A leucine near the start of a helix, flanked by a proline and a lysine, marks this site on the UPF0102 protein COX96_01125 from an unclassified Candidatus Omnitrophota bacterium. The starting design, a helical minibinder of 91 residues, gathered nonpolar side chains around it. Every structure and outcome here was computed, and none was checked by experiment.

Target sequence: MTDKKALGKEGEDKAVLYLKNNGYRIIERNFRNKLGEIDVIARHKDCICFVEVRSRQGGSSHGDALESVGPLKQMRLSKLAVSFLKTRDLWGQKARFDVVSVSLSDCIDSVVLIKDAFPVAERYSLQ

Starting binder sequence: SEEDDEAIFFEILEKMAKAFERTLYEEGIDDPKEQQRLVRIYKKYLIKDLKELLRLKKENPEFVEELYKEAIKNADYLAKMYIKNYIRAKQ

Predicted starting complex, target first:
């Protein structure tokens, strides 16, 4: 697997495996609508977790994983999360965004999970 | 038009970057080297966000126009939340 699509899928697959090994139950992958896409939606304890997966080639730095989800993307992702909660009748449940950073290398892959990276902001309600 | 898209792009970039600069000190980040690094990172990913919104606008212009309006309206709030999340993640 040498193209970028295959590497992106490999990163997401590793993120899902890591989440499962850390007590997450996957609800859905690649949820999308006219507003965009959420990579992974999972339940962890009593919380619905919307997970953004950040994949990197080589190296091992995860230092700006949280910072790399920019302010307008956070706003758009919140609108997607609210849409998911409403359409699946999960309104009222605790929800948050988590970030998973995956560094893929020839030697050792590494995965970092940032729980509660940013909140689901209902301030930007759908209209 | 492409000229209108470019104008809105730079308007949002300028307003949000200025809001971020104002907010750094208010939220307890007062080391000048850290401020400079965070401004550079915030602008980098804001530019990436804006480029993605230009692509999305082709398919969903009404939604993107609402996002532009909300970005301008909420520039200070967006900056504050980003910085708070940054501080929390360092702990």
């Amino acid at each position: 697997m040498t193209d970028k699509k295959a590497l992106g899928k490999e990163g997401e697959d590793k993120a899902v495996l890591y989440l499962k090994n850390n007590g997450y139950r996957i609800i859905e992958r690649n949820f999308r609508n006219k507003l965009g896409e959420i990579d992974v939606i999972a339940r962890h304890k009593d919380c619905i977790c919307f997970v953004e997966v950040r994949s990197r080639q080589g190296g091992s730095s995860h230092g700006d994983a949280l910072e790399s989800v920019g302010p307008l993307k956070q706003m758009r992702l919140s609108k997607l999360a609210v849409s998911f909660l409403k359409t699946r009748d999960l309104w009222g449940q605790k929800a948050r965004f988590d970030v998973v950073s995956v560094s893929l290398s020839d030697c050792i892959d590494s995965v970092v999970l940032i729980k509660d990276a940013f909140p689901v902001a209902e301030r930007y309600s759908l209209q | 038009s492409e000229e209108d898209d470019e104008a809105i792009f730079f308007e949002i970039l300028e307003k949000m970057a200025k809001a971020f600069e104002r907010t750094l000190y208010e939220e307890g980040i007062d080391d000048p080297k850290e401020q400079q690094r965070l401004v550079r990172i915030y602008k980098k990913y804001l530019i990436k966000d804006l480029k993605e919104l230009l692509r999305l606008k082709k398919e969903n212009p009404e939604f993107v126009e609402e996002l532009y309006k909300e970005a301008i309206k909420n520039a200070d709030y967006l900056a504050k939340m980003y910085i708070k999340n940054y501080i929390r993640a360092k702990q």

That leucine is target L72. The binder's first two helices met it and the preceding loop, while the third ran past target M75 toward Y124 and D116. Each round made two mutations in the parent sequence, the best binder so far, which was replaced only by a variant predicted to be better.

## Round 1: Y45→E and E70→D

Binder Y45 lay against target E67 and S68 and hydrogen-bonded to D64. Binder E70 touched target M75 and formed a salt bridge with K79. When binding was modelled, the result was a loss relative to the parent sequence.

D70 kept both contacts, but E45 only grazed target S68 and G70. Trading a ring for a negative charge beside an acidic loop probably hurt, though the shorter side chain at 70 may have contributed.

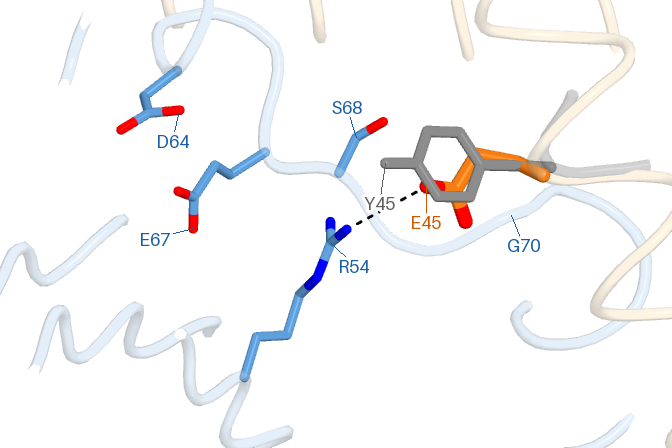
Y45→E near target R54, D64, E67, S68 and G70, with the old side chain gray, the new one orange and target residues blue. Here and below, any dashes link polar atoms that lie close in one sampled model; the text goes by what most predictions agree on, which may be fewer bonds.

## Round 2: A19→K and P32→D

Neither A19 in the binder's first helix nor P32 in its second made lasting contact with the target. The variant's predicted affinity was essentially maintained.

K19 and D32 also stayed clear of the target, which likely explains why the added charges mattered little.

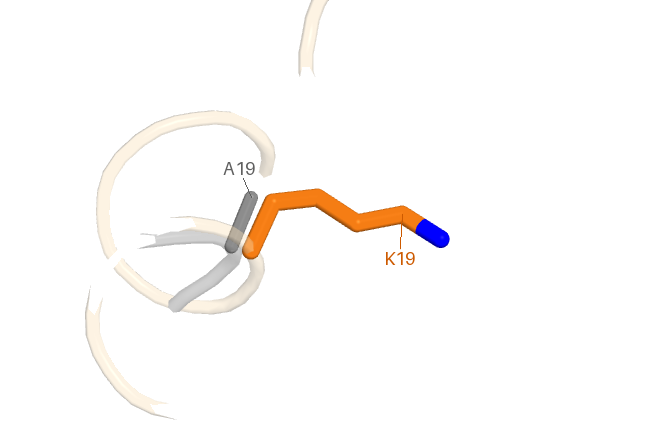
A19→K, with no target residue near enough to draw.

## Round 3: E70→S and A71→L

In the third helix, binder E70 contacted target M75 and K79, while A71 just brushed target L72 and M75. Relative to the parent sequence, these mutations greatly weakened the predicted association.

S70 lost the salt bridge. L71 pressed against target L72, and binder M16 and L46 lost touch with that leucine. The larger side chain may have crowded out existing packing, although its effect was not separated from that of S70.

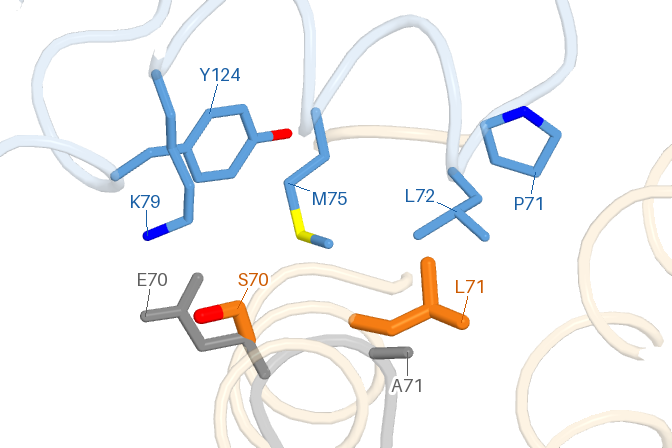
E70→S and A71→L beside target P71, L72, M75, K79 and Y124.

## Round 4: Y45→F and L67→M

Binder Y45 contacted target D64, E67 and S68, and binder L67 rested against target M75, R76 and K79. Modelled binding came out about level with the parent sequence.

F45 gave up the hydrogen bond but kept the ring's packing, suggesting that the hydroxyl was dispensable here. The flexible, nonpolar M67 preserved the leucine's contacts and also reached target L72.

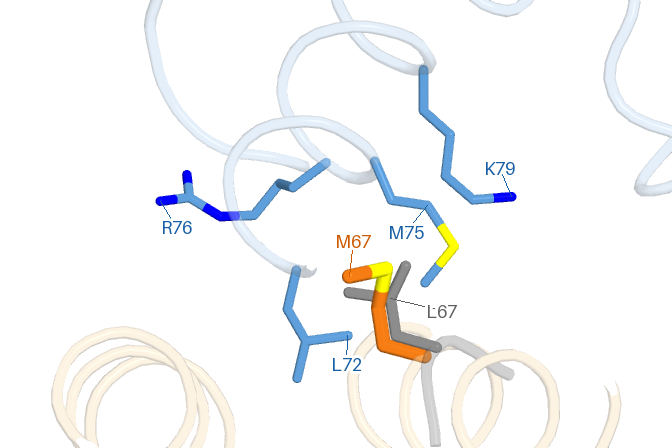
L67→M among target L72, M75, R76 and K79.

## Round 5: F63→Y and A89→V

Binder F63 lay against target L35, R76 and K79, while A89, near the binder's end, skimmed target L66. Predicted affinity stayed about the same.

Y63 left R76 and K79 but still touched L35 and hydrogen-bonded to its backbone. V89 made fuller contact with L66. These gains and losses may have balanced.

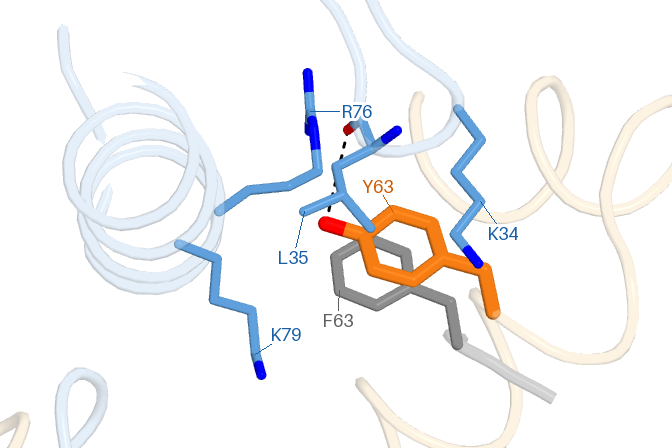
F63→Y near target K34, L35, R76 and K79.

## Round 6: E70→Q and N85→S

Binder E70 met target M75 and K79, and binder N85 leaned on target F118. Relative to the parent sequence, the pair strengthened the predicted association, and both mutations were carried forward.

Q70 gave up the salt bridge but touched target Y124 as well as M75. S85 settled against target L66 and hydrogen-bonded to the backbone of A117. A long neutral side chain at 70 and a small polar one at 85 plausibly fitted better, but neither can be credited alone.

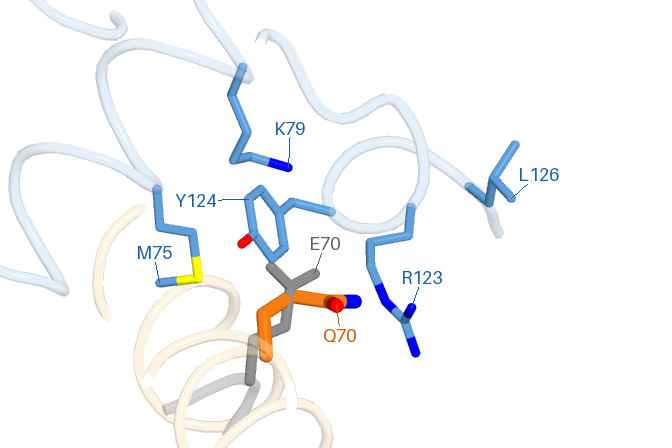
E70→Q with target M75, K79, R123, Y124 and L126.

## Round 7: E52→D and L78→F

In the new parent sequence, E52 only grazed target R76, and L78 nestled against target M75 and Y124. Modelled binding showed a large loss.

D52 fell out of contact. F78 kept the leucine's partners, but nearby binder N74 lost its hydrogen bond to target R123 and its contact with Y124. The rigid ring may have disturbed this patch, with the shorter acid possibly adding to the cost.

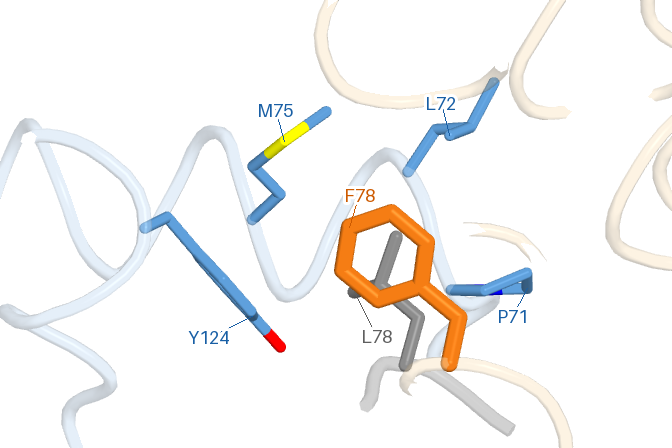
L78→F beside target P71, L72, M75 and Y124.

## Round 8: Y42→I and S85→F

Binder Y42 rested on target P71, while binder S85 touched target L66 and bonded to the A117 backbone. Predicted affinity decreased sharply.

I42 no longer reached the target, and F85 lost the hydrogen bond, lying instead against target L66, V69 and G70. The binder shifted, pulling its M16 off target P71 and L72. Removing a supporting ring and adding one where a serine had fitted could each have unseated it.

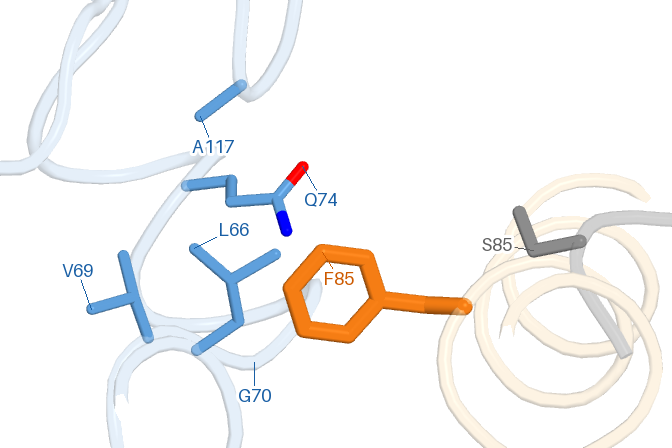
S85→F near target L66, V69, G70, Q74 and A117, with the old binder laid onto the new pose.

## Round 9: L53→Q and M81→G

Binder L53 lightly brushed target L72 and R76, and binder M81 covered target P119. Compared with the parent sequence, the predicted association was much weaker.

Q53 touched L72 and gained a hydrogen bond to R76, but G81 made no contact, and binder M16 and L46 came away from target L72. Glycine removes packing and tends to destabilize helices, making it a plausible, though unproven, cause.

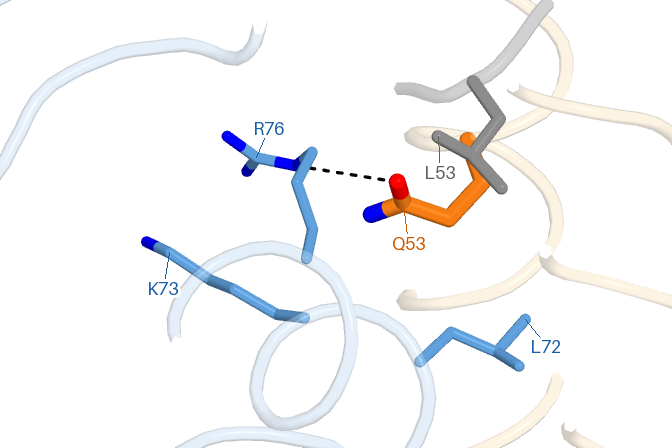
L53→Q next to target L72, K73 and R76.

## Round 10: L50→F and L78→W

Binder L50 sat against target L72, and binder L78 against target M75 and Y124. The computed result for binding was a loss relative to the parent sequence.

F50 scarcely reached L72, which also lost contact with binder M16. W78 left Y124 and lay against target Q74, M75 and A121. As in round 7, an aromatic ring seemed a poor substitute for a leucine, although the two mutations could not be disentangled.

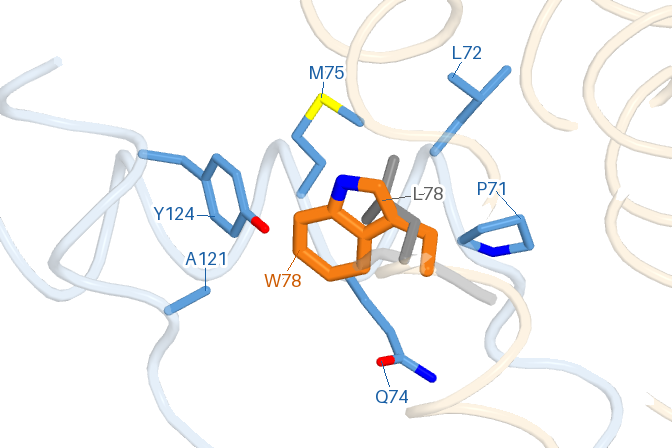
L78→W among target P71, L72, Q74, M75, A121 and Y124.

## Round 11: L67→F and R88→Q

Binder L67 touched target M75 and K79, while binder R88 held target D116 through a salt bridge and a backbone hydrogen bond. Predicted affinity was roughly maintained.

F67 added contacts with target L72 and R76, whereas Q88 merely skimmed K115 and D116. Either the extra packing offset the lost bonds or neither mattered much. With round 4, this suggested that position 67 had room for varied nonpolar shapes.

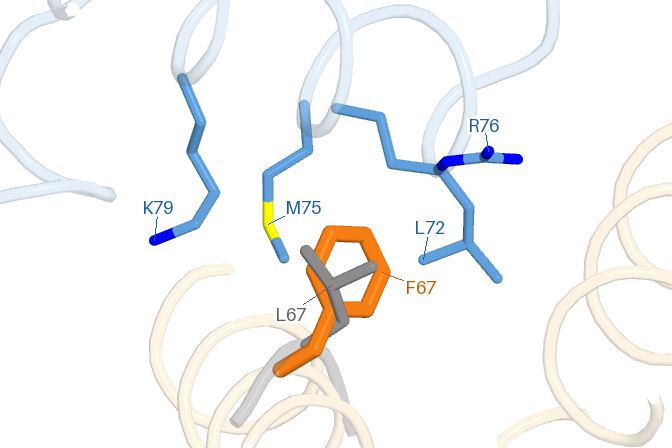
L67→F against target L72, M75, R76 and K79.

## Round 12: D49→S and A71→R

Binder D49 touched target G70, L72 and K73 and hydrogen-bonded to the backbone of the latter two. Binder A71 sat at the edge of target L72 and M75. The mutations severely weakened the predicted association.

The variant could not be placed reliably on the target, so its contacts were unknown. Aspartate is well suited to capping the exposed backbone NH groups at the start of a helix, and serine may have been too short to do so. Arginine also put bulk and charge beside a nonpolar patch.

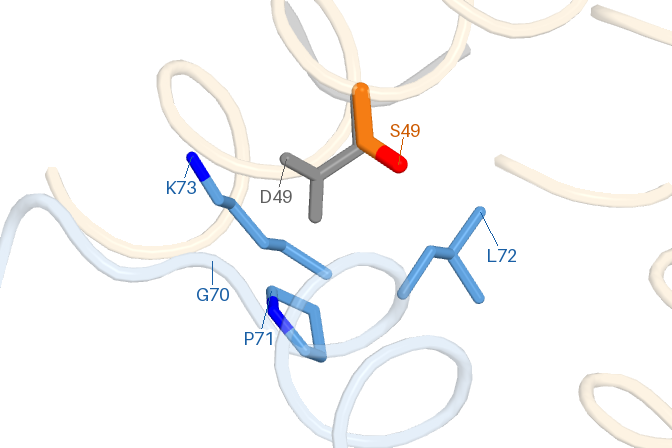
D49→S near target G70, P71, L72 and K73, with the variant laid onto the earlier design's pose.

## Round 13: D49→Y and S85→L

Both old residues bonded to the target's backbone, binder D49 at L72 and K73 and binder S85 at A117. Modelled binding fell far below that of the parent sequence.

Y49 still touched target L72 and K73, and L85 touched target L66 and A117, but those hydrogen bonds were gone. Added bulk apparently could not replace well-placed polar groups, in keeping with rounds 8 and 12.

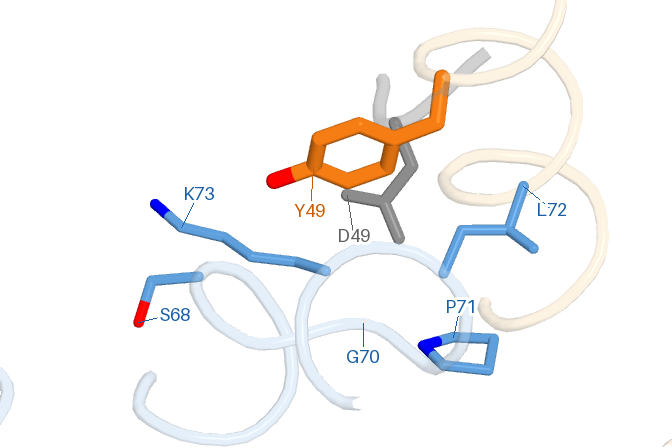
D49→Y beside target S68, G70, P71, L72 and K73.

## Round 14: Y45→F and Q70→N

Binder Y45 lay along target E67 and S68, and binder Q70 spanned target M75 and Y124. The variant's predicted affinity decreased.

F45 touched target E67 and G70, while N70 kept M75 but fell short of Y124. Binder Y82 also lost its hydrogen bond to the target E67 backbone. Since F45 had been tolerated in round 4, the shorter side chain at 70 was the likelier cause.

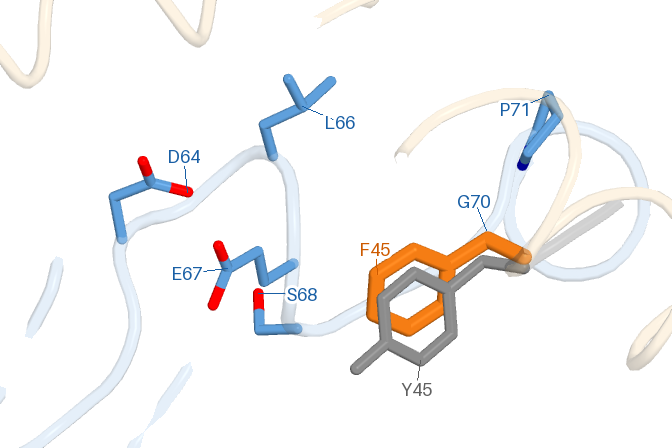
Y45→F along target D64, L66, E67, S68, G70 and P71.

## Round 15: Q70→I and Y82→W

Binder Q70 contacted target M75 and Y124, while binder Y82 touched target E67 and hydrogen-bonded to its backbone. Relative to the parent sequence, the predicted association hardly changed.

I70 kept both partners, hinting that reaching them mattered more than polarity. W82 moved onto target S68, G70 and P71, and binder S85 lost its bond to target A117. The broader packing may have compensated for the missing hydrogen bonds.

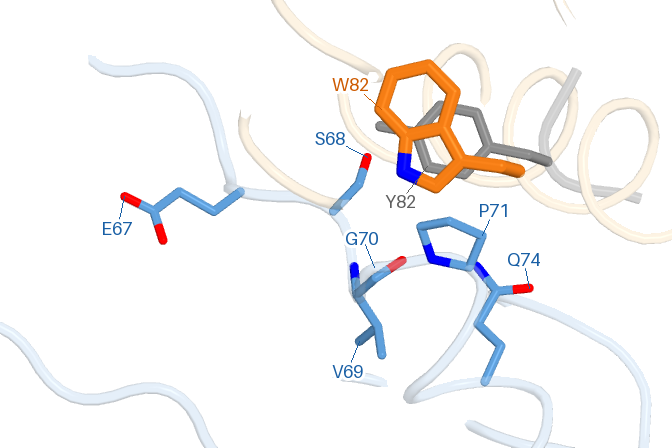
Y82→W with target E67, S68, V69, G70, P71 and Q74.

## Round 16: F63→E and Y82→W

Binder F63 rested against target L35, R76 and K79, and binder Y82 engaged target E67. When binding was modelled, the result was a gain over the parent sequence, and both mutations were kept.

E63 touched target K34 and L35 and formed a salt bridge with K34. W82 again covered target S68, G70 and P71, now also hydrogen-bonding to the V69 backbone. An acid suits this lysine-bearing loop, and round 15 hinted that W82 was not enough by itself. However, its partner mutation differed there, so the credit remained shared.

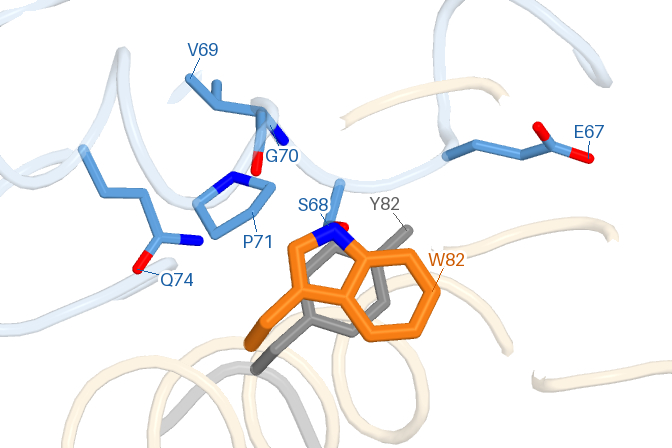
Y82→W beside target E67, S68, V69, G70, P71 and Q74.

## What the target wants

The best design overall came from round 16 and carried F63→E, E70→Q, Y82→W and N85→S. It was predicted to bind far better than the starting design, with a confidently modelled interface.

Final binder sequence: SEEDDEAIFFEILEKMAKAFERTLYEEGIDDPKEQQRLVRIYKKYLIKDLKELLRLKKENPEEVEELYKQAIKNADYLAKMWIKSYIRAKQ

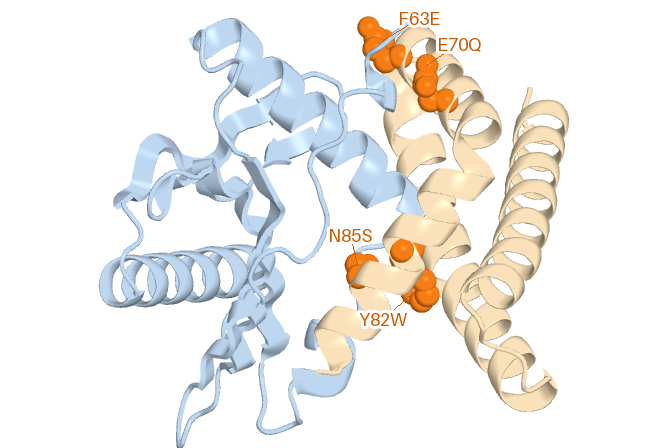
The final complex, with the target pale blue, the binder pale orange and the side chains that differ from the start as orange spheres.

Because mutations came in pairs, the lessons for single positions are inferences. The predictions favored a close nonpolar fit around target P71, L72 and M75, supplied by binder M16, Y42, L46, L50, L67 and L78. Position 67 accepted leucine, methionine or phenylalanine. Beside this core, they favored aspartate at binder 49 to cap the target helix, and aromatic rings at binder 45 and 82 along the loop before it.

Along the binder's third helix, the predictions favored glutamate at 63 facing target K34, a side chain at 70 able to reach target M75 and Y124, methionine at 81 over target P119, and a small polar residue at 85, where serine finally hydrogen-bonded to target Q74. Binder N74 and Y77 held target R123 and Y124 in the final model.

The predictions disfavored variants that replaced binder D49, enlarged 71 or 85, put rings at 50 or 78, shortened 70, or placed an acid at 45 or glycine at 81. New contacts were no guarantee of a predicted gain, especially when the packing around target L72 loosened.